Side-chain swaps in a minibinder against an AAA family ATPase

Target, an AAA family ATPase from Stappiaceae (possibly one domain of it): MLIIFSGLPGSGKTTIARALAREIRAVYLRIDTIEDILSDSPWVDVGEDMGPIGYNVAIAVALDNLAAGNLVITDSVNPIALSRQCYHQAARDADSRWLDVHITCSDTTEHRRRVEERRRTSPGKRLPNWARVQAREFHPWQVTPSCPFIELDTAALTQDACVAAILERLEALIPDDKIVQAND

Starting binder, 69 residues: MSAVERAIAEVARKHGLDPDPEVIVREVTPDYVFLMLQFRALDGSLDRHQLGIDKTPKGVPAMYRRVRR

Structure prediction before any mutation:
Amino acid sequence: MLIIFSGLPGSGKTTIARALAREIRAVYLRIDTIEDILSDSPWVDVGEDMGPIGYNVAIAVALDNLAAGNLVITDSVNPIALSRQCYHQAARDADSRWLDVHITCSDTTEHRRRVEERRRTSPGKRLPNWARVQAREFHPWQVTPSCPFIELDTAALTQDACVAAILERLEALIPDDKIVQAND
Amino acid sequence: MSAVERAIAEVARKHGLDPDPEVIVREVTPDYVFLMLQFRALDGSLDRHQLGIDKTPKGVPAMYRRVRR
């Protein structure tokens, strides 16, 4: 199972993804971690565009883990239709199912506060300011019956409520004959 | 030369492949082009590459993965 998180910076996405990873003991892949290490390398010029390499690395590692039978969580903004398609194709190539988890924060004041607080408390990290978050290209999600999808608003839901909702959705995606309990 | 043609040529050049692959899967949307390319290697085996091209003006040319044979 590939669990694909998406959402703007400051939406609460990473907090929920990490909490879920702990709960289900999933392999957790954060694209920013990969990109930060690459960009921090002394062999990379300041401001050099790394392109999609962080996504490509994460997808390759995800495929190895899916082939090993592991649950995998990918944590990225996932803003464009191409990156979303690439995650879905990776799951298909691994004969794996997926769930798209879209995290939003509909309270603009709270969203701005989270973005600004993160920058203030995390010096030296590449965190966008509010203007960059607002200007971020982010394609609308296309909801289809063949693409399992859940949207969760952290303005309305707690972290624990979000994790519980995702777990319930995951249980609905697993066939009963693969649940190893005699009383099901 | 289109971004798609440039990307196919770069894949072929990097891997020493014939630059005339069979296109197995093609998905074209307003936002991207997504391809599965199949090259025939010199030993007769099939060499498959997934290639995605973002169509936005700031788009990175390719999300790319070599599929294991």
């Amino acid at each position: 199972m590939l669990i694909i998180f998406s959402g703007l910076p400051g939406s609460g996405k990473t907090t929920i993804a990490r909490a879920l990873a702990r709960e289900i003991r999933a392999v957790y892949l954060r694209i920013d971690t990969i990109e930060d290490i690459l960009s921090d390398s002394p062999w990379v010029d300041v401001g050099e565009d790394m392109g999609p390499i962080g996504y490509n690395v994460a997808i390759a590692v995800a495929l190895d883990n899916l082939a090993a039978g592991n649950l995998v969580i990918t944590d990225s903004v996932n803003p464009i239709a191409l990156s979303r398609q690439c995650y879905h194709q990776a799951a298909r190539d691994a004969d794996s199912r997926w769930l798209d988890v879209h995290i939003t924060c509909s309270d603009t004041t709270e969203h701005r506060r989270r973005v600004e607080e993160r920058r203030r408390t995390s010096p030296g990290k590449r965190l966008p300011n509010w203007a960059r978050v607002q200007a971020r290209e982010f394609h609308p999600w296309q909801v289809t019956p063949s693409c399992p999808f859940i949207e969760l608003d952290t303005a309305a839901l707690t972290q624990d409520a979000c994790v519980a909702a995702i777990l319930e959705r995951l249980e609905a995606l697993i066939p009963d004959d693969k649940i190893v309990q005699a009383n099901d | 030369m289109s971004a798609v043609e440039r990307a196919i040529a770069e894949v072929a050049r990097k891997h020493g492949l014939d630059p005339d692959p069979e296109v197995i899967v093609r998905e074209v949307t307003p936002d991207y082009v997504f391809l599965m390319l199949q090259f025939r290697a010199l030993d007769g085996s099939l060499d498959r590459h997934q290639l995605g091209i973002d169509k936005t003006p700031k788009g990175v040319p390719a999300m790319y993965r070599r599929v294991r044979r």

The target site is mostly helical, with one stretch running from Tyr55 to Leu63 and another from Ala81 to Asp93, plus the loop residues Asp49, Pro52 and Ile80. All structures and outcomes here come from a structure prediction model, and none has been tested experimentally.

Each variant carries swaps in the binder and is compared with the parent, the best design so far. The first parent is the starting binder, which the model cannot place confidently on the target.

Variant 1. V60P changes a binder loop and M63F changes strand 4, neither at a residue with established contacts. The variant ranks lower and is dropped. It too lacks a reliable pose, so there are no contacts to explain the decline.

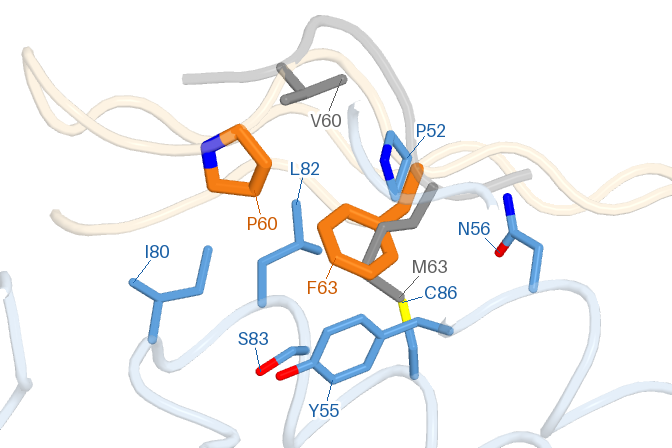
M63F and V60P near target Pro52, Tyr55 and Leu82, with old side chains gray, new ones orange and target residues blue. In every panel, a dashed line is a polar contact in that particular model; the text follows the consensus of the predictions, so the two can differ.

Variant 2. Q50S in strand 3 and P61W in the loop accompany M63F, again with no known contacts to lose. Predicted binding is essentially unchanged, and the parent stays. Binder Trp61 lies against target Gly51, Tyr55 and Ile80, and Phe63 against target Pro52, Tyr55, Leu82, Ser83 and Cys86. Ser50 finds no steady partner. The rings suit this largely nonpolar patch, but covering it is apparently not enough.

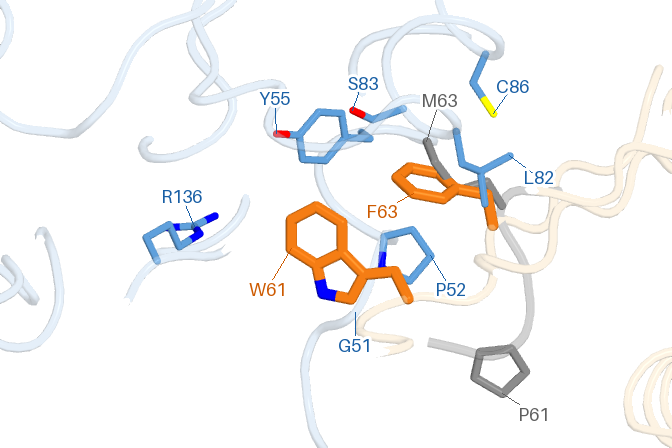
M63F and P61W with target Gly51, Pro52, Tyr55, Leu82 and Cys86.

Variant 3. V28E in strand 1, D31S in a loop and Q50Y in strand 3 replace residues with no defined place on the target. Predicted binding is weaker, and the swaps are discarded. The pose remains uncertain, leaving the cause open.

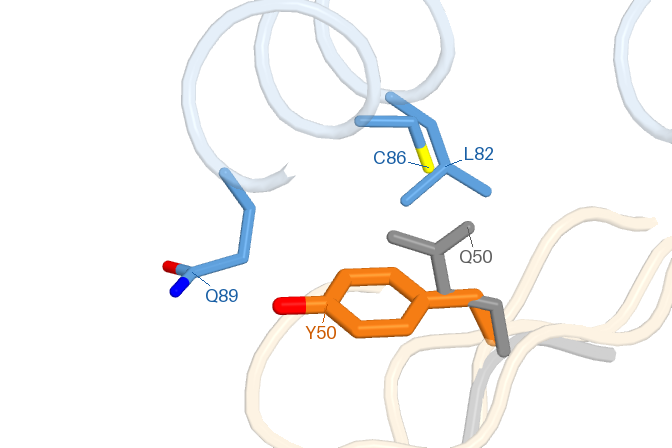
Q50Y in an overlay of the two binders, with target Leu82, Cys86 and Gln89.

Variant 4. Q50S and M63F now come with R65W, also in strand 4, on the same unplaced parent. The modelled interface improves greatly, and this becomes the parent. Binder Phe63 sits as in variant 2, while Ser50 grazes target Asp93. Binder Trp65 rests on target Ile59, Leu63, Cys86, Gln89 and Ala90 and hydrogen bonds to Asp93. An indole can bury a broad nonpolar face while offering its NH to a carboxylate. The contrast with variant 2 points to Trp65, though it may depend on the other two swaps.

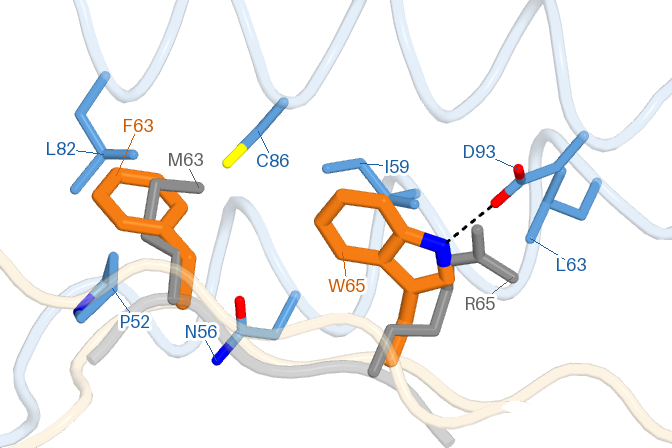
M63F and R65W with target Pro52, Ile59, Leu63, Cys86 and Asp93.

Variant 5. Y32F and F34S in strand 2 are combined with F63H. Binder Tyr32 touches target Ala81, Leu82 and Gln85, Phe34 covers target Gln85, Cys86 and Gln89, and Phe63 occupies the patch by target Pro52 and Tyr55. The variant ranks far lower and is set aside. No dependable pose survives. Serine and histidine probably supply too little nonpolar surface, but the three effects cannot be separated.

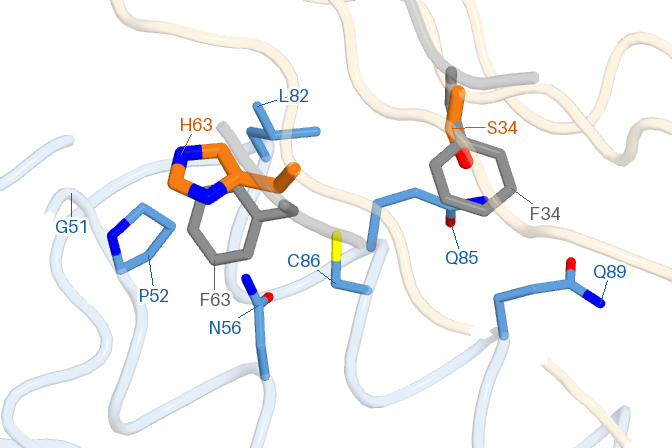
F63H and F34S overlaid on the parent's pose, with target Pro52, Leu82, Gln85, Cys86 and Gln89.

Variant 6. F34I replaces the ring over target Gln85, Cys86 and Gln89, and R68P replaces a loop residue with no steady contact. Predicted binding is stronger, and both swaps carry forward. Binder Ile34 keeps those partners and adds target Leu82, while Pro68 meets target Leu63. Binder Ser50 now hydrogen bonds to target Asp93, Val67 leans on that aspartate, and Arg26 reaches target Gln89. In exchange, binder Glu27 and Arg69 lose hydrogen bonds to the target, and Met36 leaves target Gln89. The branched side chain may fit the helix better, or proline may steady the binder's tail.

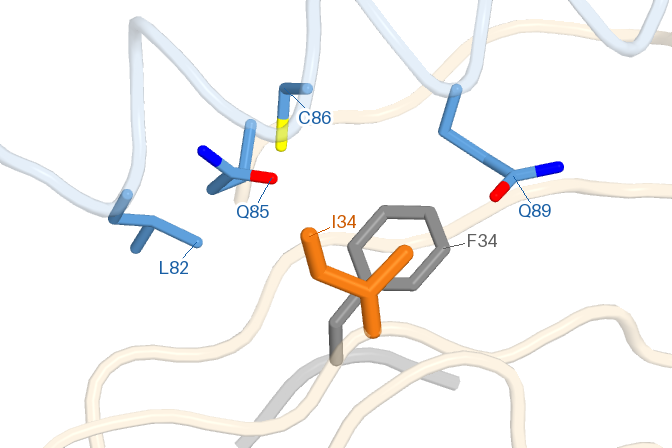
F34I with target Leu82, Gln85, Cys86 and Gln89.

Variant 7. E27Y changes a strand 1 residue that brushes target Gln85, and W65N replaces the indole spanning target Ile59, Leu63 and Asp93. The modelled interface deteriorates sharply, so the parent stands. The binder can no longer be placed with confidence. Asparagine can donate a hydrogen bond but lacks tryptophan's reach and surface, a likely cause, although Tyr27 may contribute.

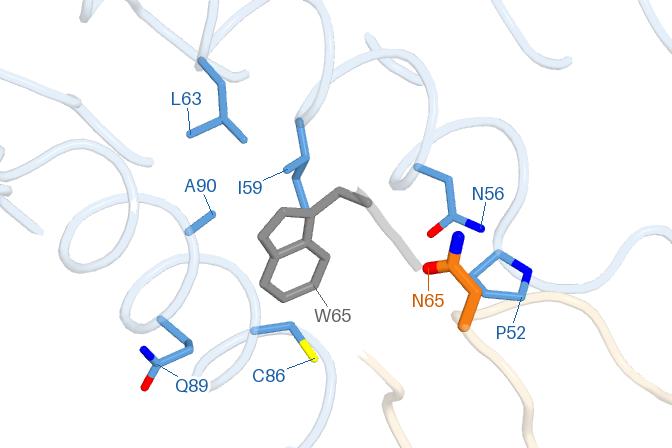
W65N overlaid on the parent's pose, with target Ile59, Leu63, Cys86, Gln89 and Ala90.

Variant 8. G52H and D54E alter strand 3, where both old residues skim target Leu82 and the glycine also skims Cys86. Y64N alters a residue whose backbone hydrogen bonds to target Asn56. Predicted binding is much reduced, and nothing is kept. With the pose now uncertain, one possibility is that histidine crowds the target helix. The backbone bond needs no particular side chain, though Tyr64 might support the binder's fold.

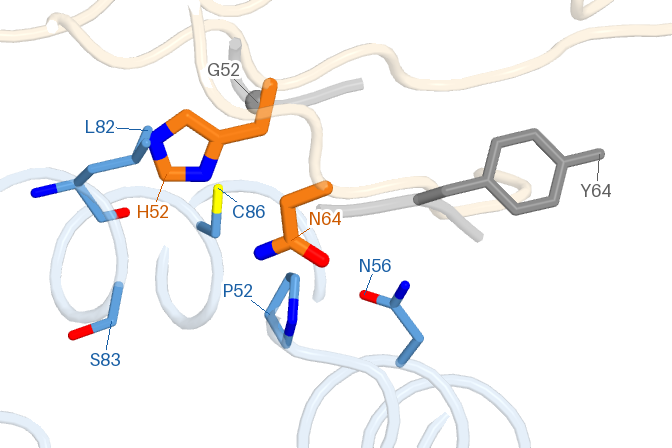
G52H and Y64N overlaid on the parent's pose, with target Asn56, Leu82 and Cys86.

Variant 9. A3R in helix 1 and L42P in a loop change residues with no steady target contact, while P61W replaces a proline touching target Gly51. This variant ranks higher and takes over as parent. Binder Trp61 packs against target Pro52, Tyr55 and Ile80, and Pro68 gains target Asp93. Arg3 and Pro42 still make no lasting contact. The indole plausibly extends the nonpolar cover beside binder Phe63, but its share of the gain is not isolated.

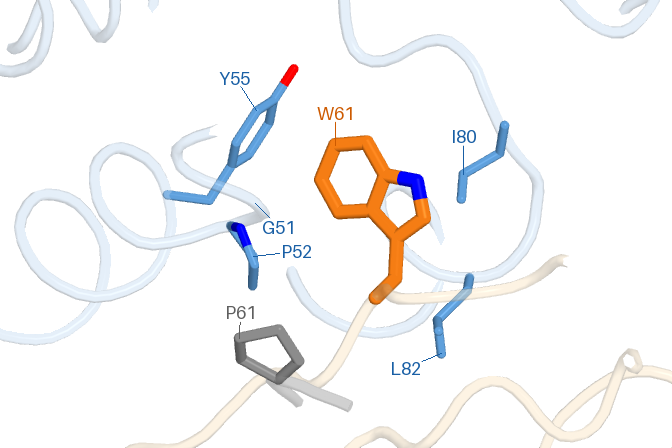
P61W in an overlay of the two binders, with target Gly51, Pro52, Tyr55 and Ile80.

Variant 10. V11I in helix 1 and H49W in strand 3 change residues without steady target partners, and I53V shortens one that grazes target Leu82. The ranking is about level, so the parent is retained. Binder Val53 keeps the light touch, and Ile11 and Trp49 add none. Binder Tyr64 gains packing on target Asn56 while Ile34 loses target Cys86. Added bulk that does not reach the target seems to offer little.

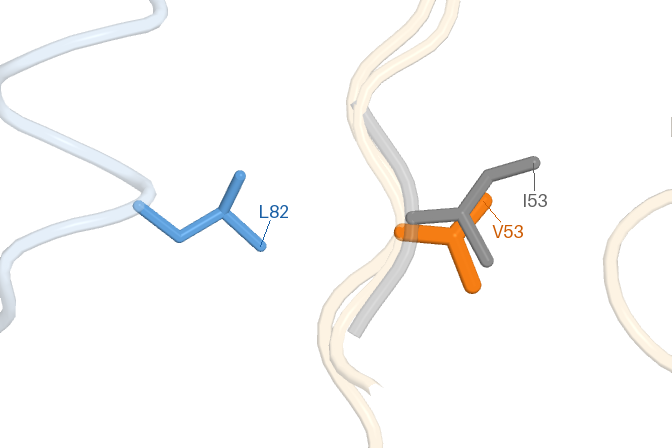
I53V beside target Leu82.

Variant 11. W61H, F63M and W65R replace the three aromatics that stretch from target Ile80 and Tyr55 across Cys86 to Asp93. Predicted binding is far weaker, and the variant is dropped. The model finds no convincing placement. Arginine could in principle pair with target Asp93 and methionine is nonpolar, but together with histidine they apparently cannot replace the broad ring surfaces.

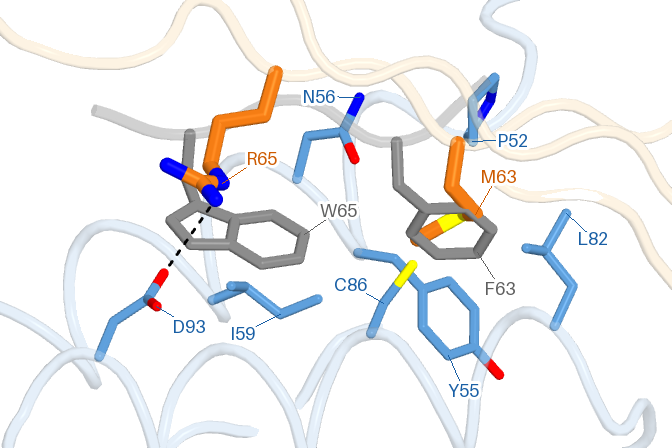
F63M and W65R with target Pro52, Tyr55, Ile59, Cys86 and Asp93.

Variant 12. G52L enlarges the residue skimming target Leu82 and Cys86, F63R replaces the ring by target Pro52 and Tyr55, and V67A trims the side chain on target Asp93. The variant falls far below the parent, which remains. Its pose is unresolved. Burying a charge in the nonpolar patch is probably costly, and leucine, like histidine earlier, may be too large for binder position 52.

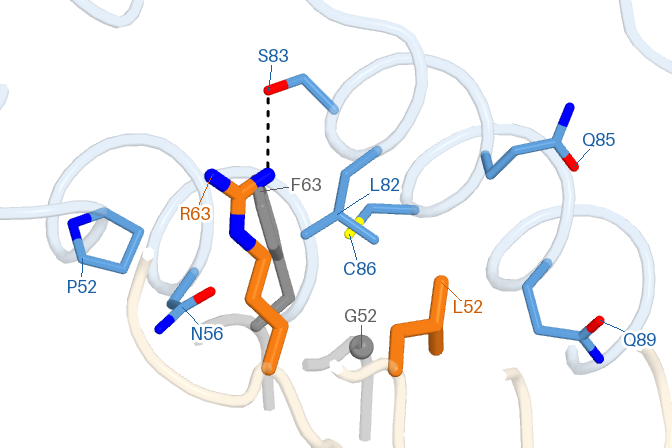
F63R and G52L with target Pro52, Leu82, Ser83 and Cys86.

Variant 13. H15N changes a helix 1 residue with no steady target contact, and I53V again shortens the one grazing target Leu82. The modelled interface deteriorates, and neither swap is kept. Binder Ile34 loses target Leu82 and Cys86, and Arg26 loses target Gln89, though Tyr32 gains target Gln85. Since variant 10 carries I53V with little change, Asn15 may be acting indirectly through the fold. The swapped residues' own contacts, which stay the same, do not explain it.

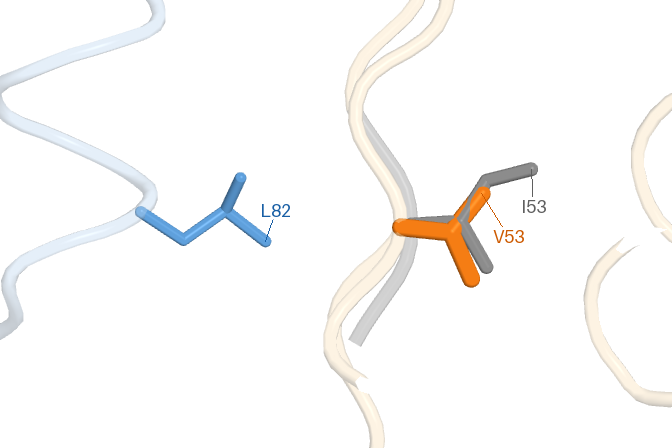
I53V and target Leu82.

Variant 14. W61R and F63Q replace the rings that share target Pro52 and Tyr55. Predicted binding drops steeply, leaving the parent in place. No trustworthy pose emerges. Flexible polar side chains likely pay to shed water here without recovering the rings' packing.

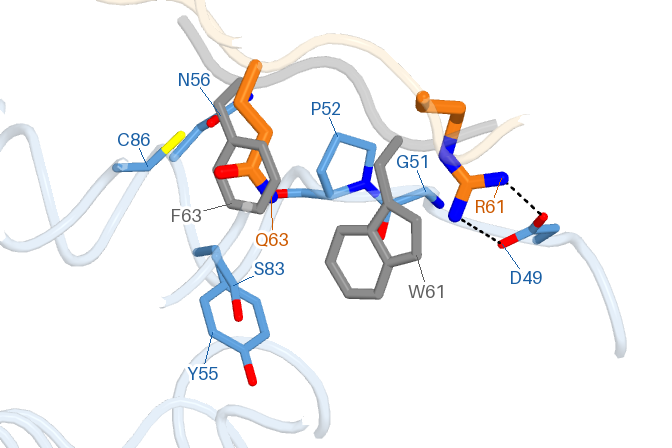
F63Q and W61R with target Asp49, Pro52, Tyr55 and Cys86.

Variant 15. E27M replaces a residue resting on target Gln85, and I34V shortens the one touching target Leu82, Gln85, Cys86 and Gln89. The variant ranks much lower and is discarded. Binder Met27 still meets target Gln85, but Val34 reaches only target Gln89. Valine seems too short to span the helix face, although losing the glutamate's charge may also matter.

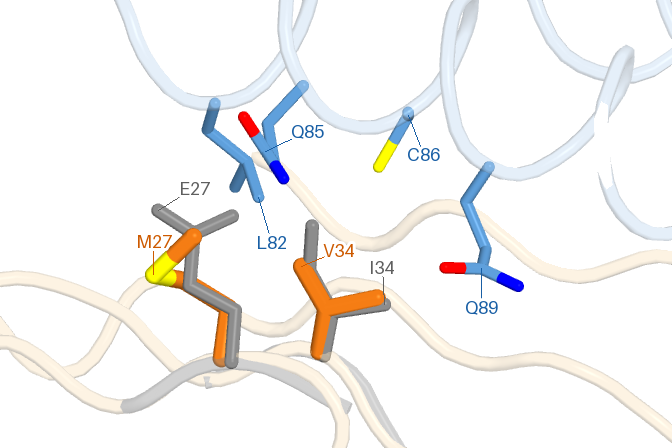
I34V and E27M with target Leu82, Gln85, Cys86 and Gln89.

The best design is variant 9, which ranks far above the start and has a confidently predicted interface. It carries A3R, F34I, L42P, Q50S, P61W, M63F, R65W and R68P.

Final binder: MSRVERAIAEVARKHGLDPDPEVIVREVTPDYVILMLQFRAPDGSLDRHSLGIDKTPKGVWAFYWRVPR

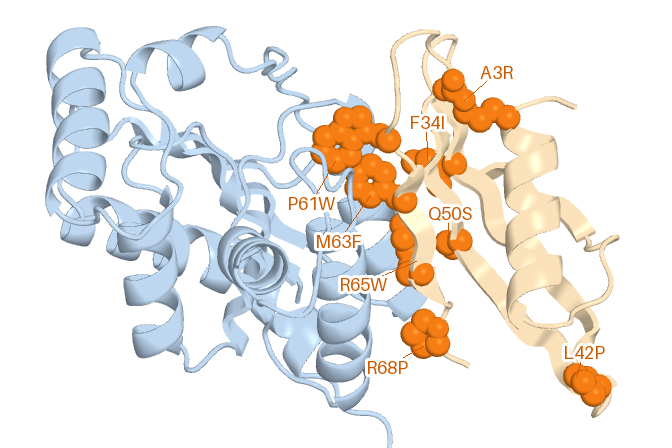
The whole final complex, with the target pale blue, the binder pale orange and side chains that differ from the start as orange spheres.

The predictions favor a row of aromatics on binder strand 4 and the loop before it. Trp61 covers target Pro52, Tyr55 and Ile80, and Phe63 fits among target Pro52, Tyr55, Leu82 and Cys86. Trp65 covers target Ile59, Leu63 and Ala90 while hydrogen bonding to Asp93. Between the rings, the backbone of binder Ala62 and Tyr64 hydrogen bonds to target Asn56.

Along the other target helix, the model favors a nonpolar side chain with isoleucine's reach at binder position 34, spanning target Leu82 to Gln89, supported by binder Tyr32, Glu27 and Arg26. Around target Asp93, it favors a small hydrogen bond donor at binder position 50 and compact nonpolar residues at 67 and 68.

The predictions argue against polar or charged replacements for the three aromatics, valine or serine at binder position 34, and bulk in place of binder Gly52. Every variant combines swaps, so each single-position preference remains an inference.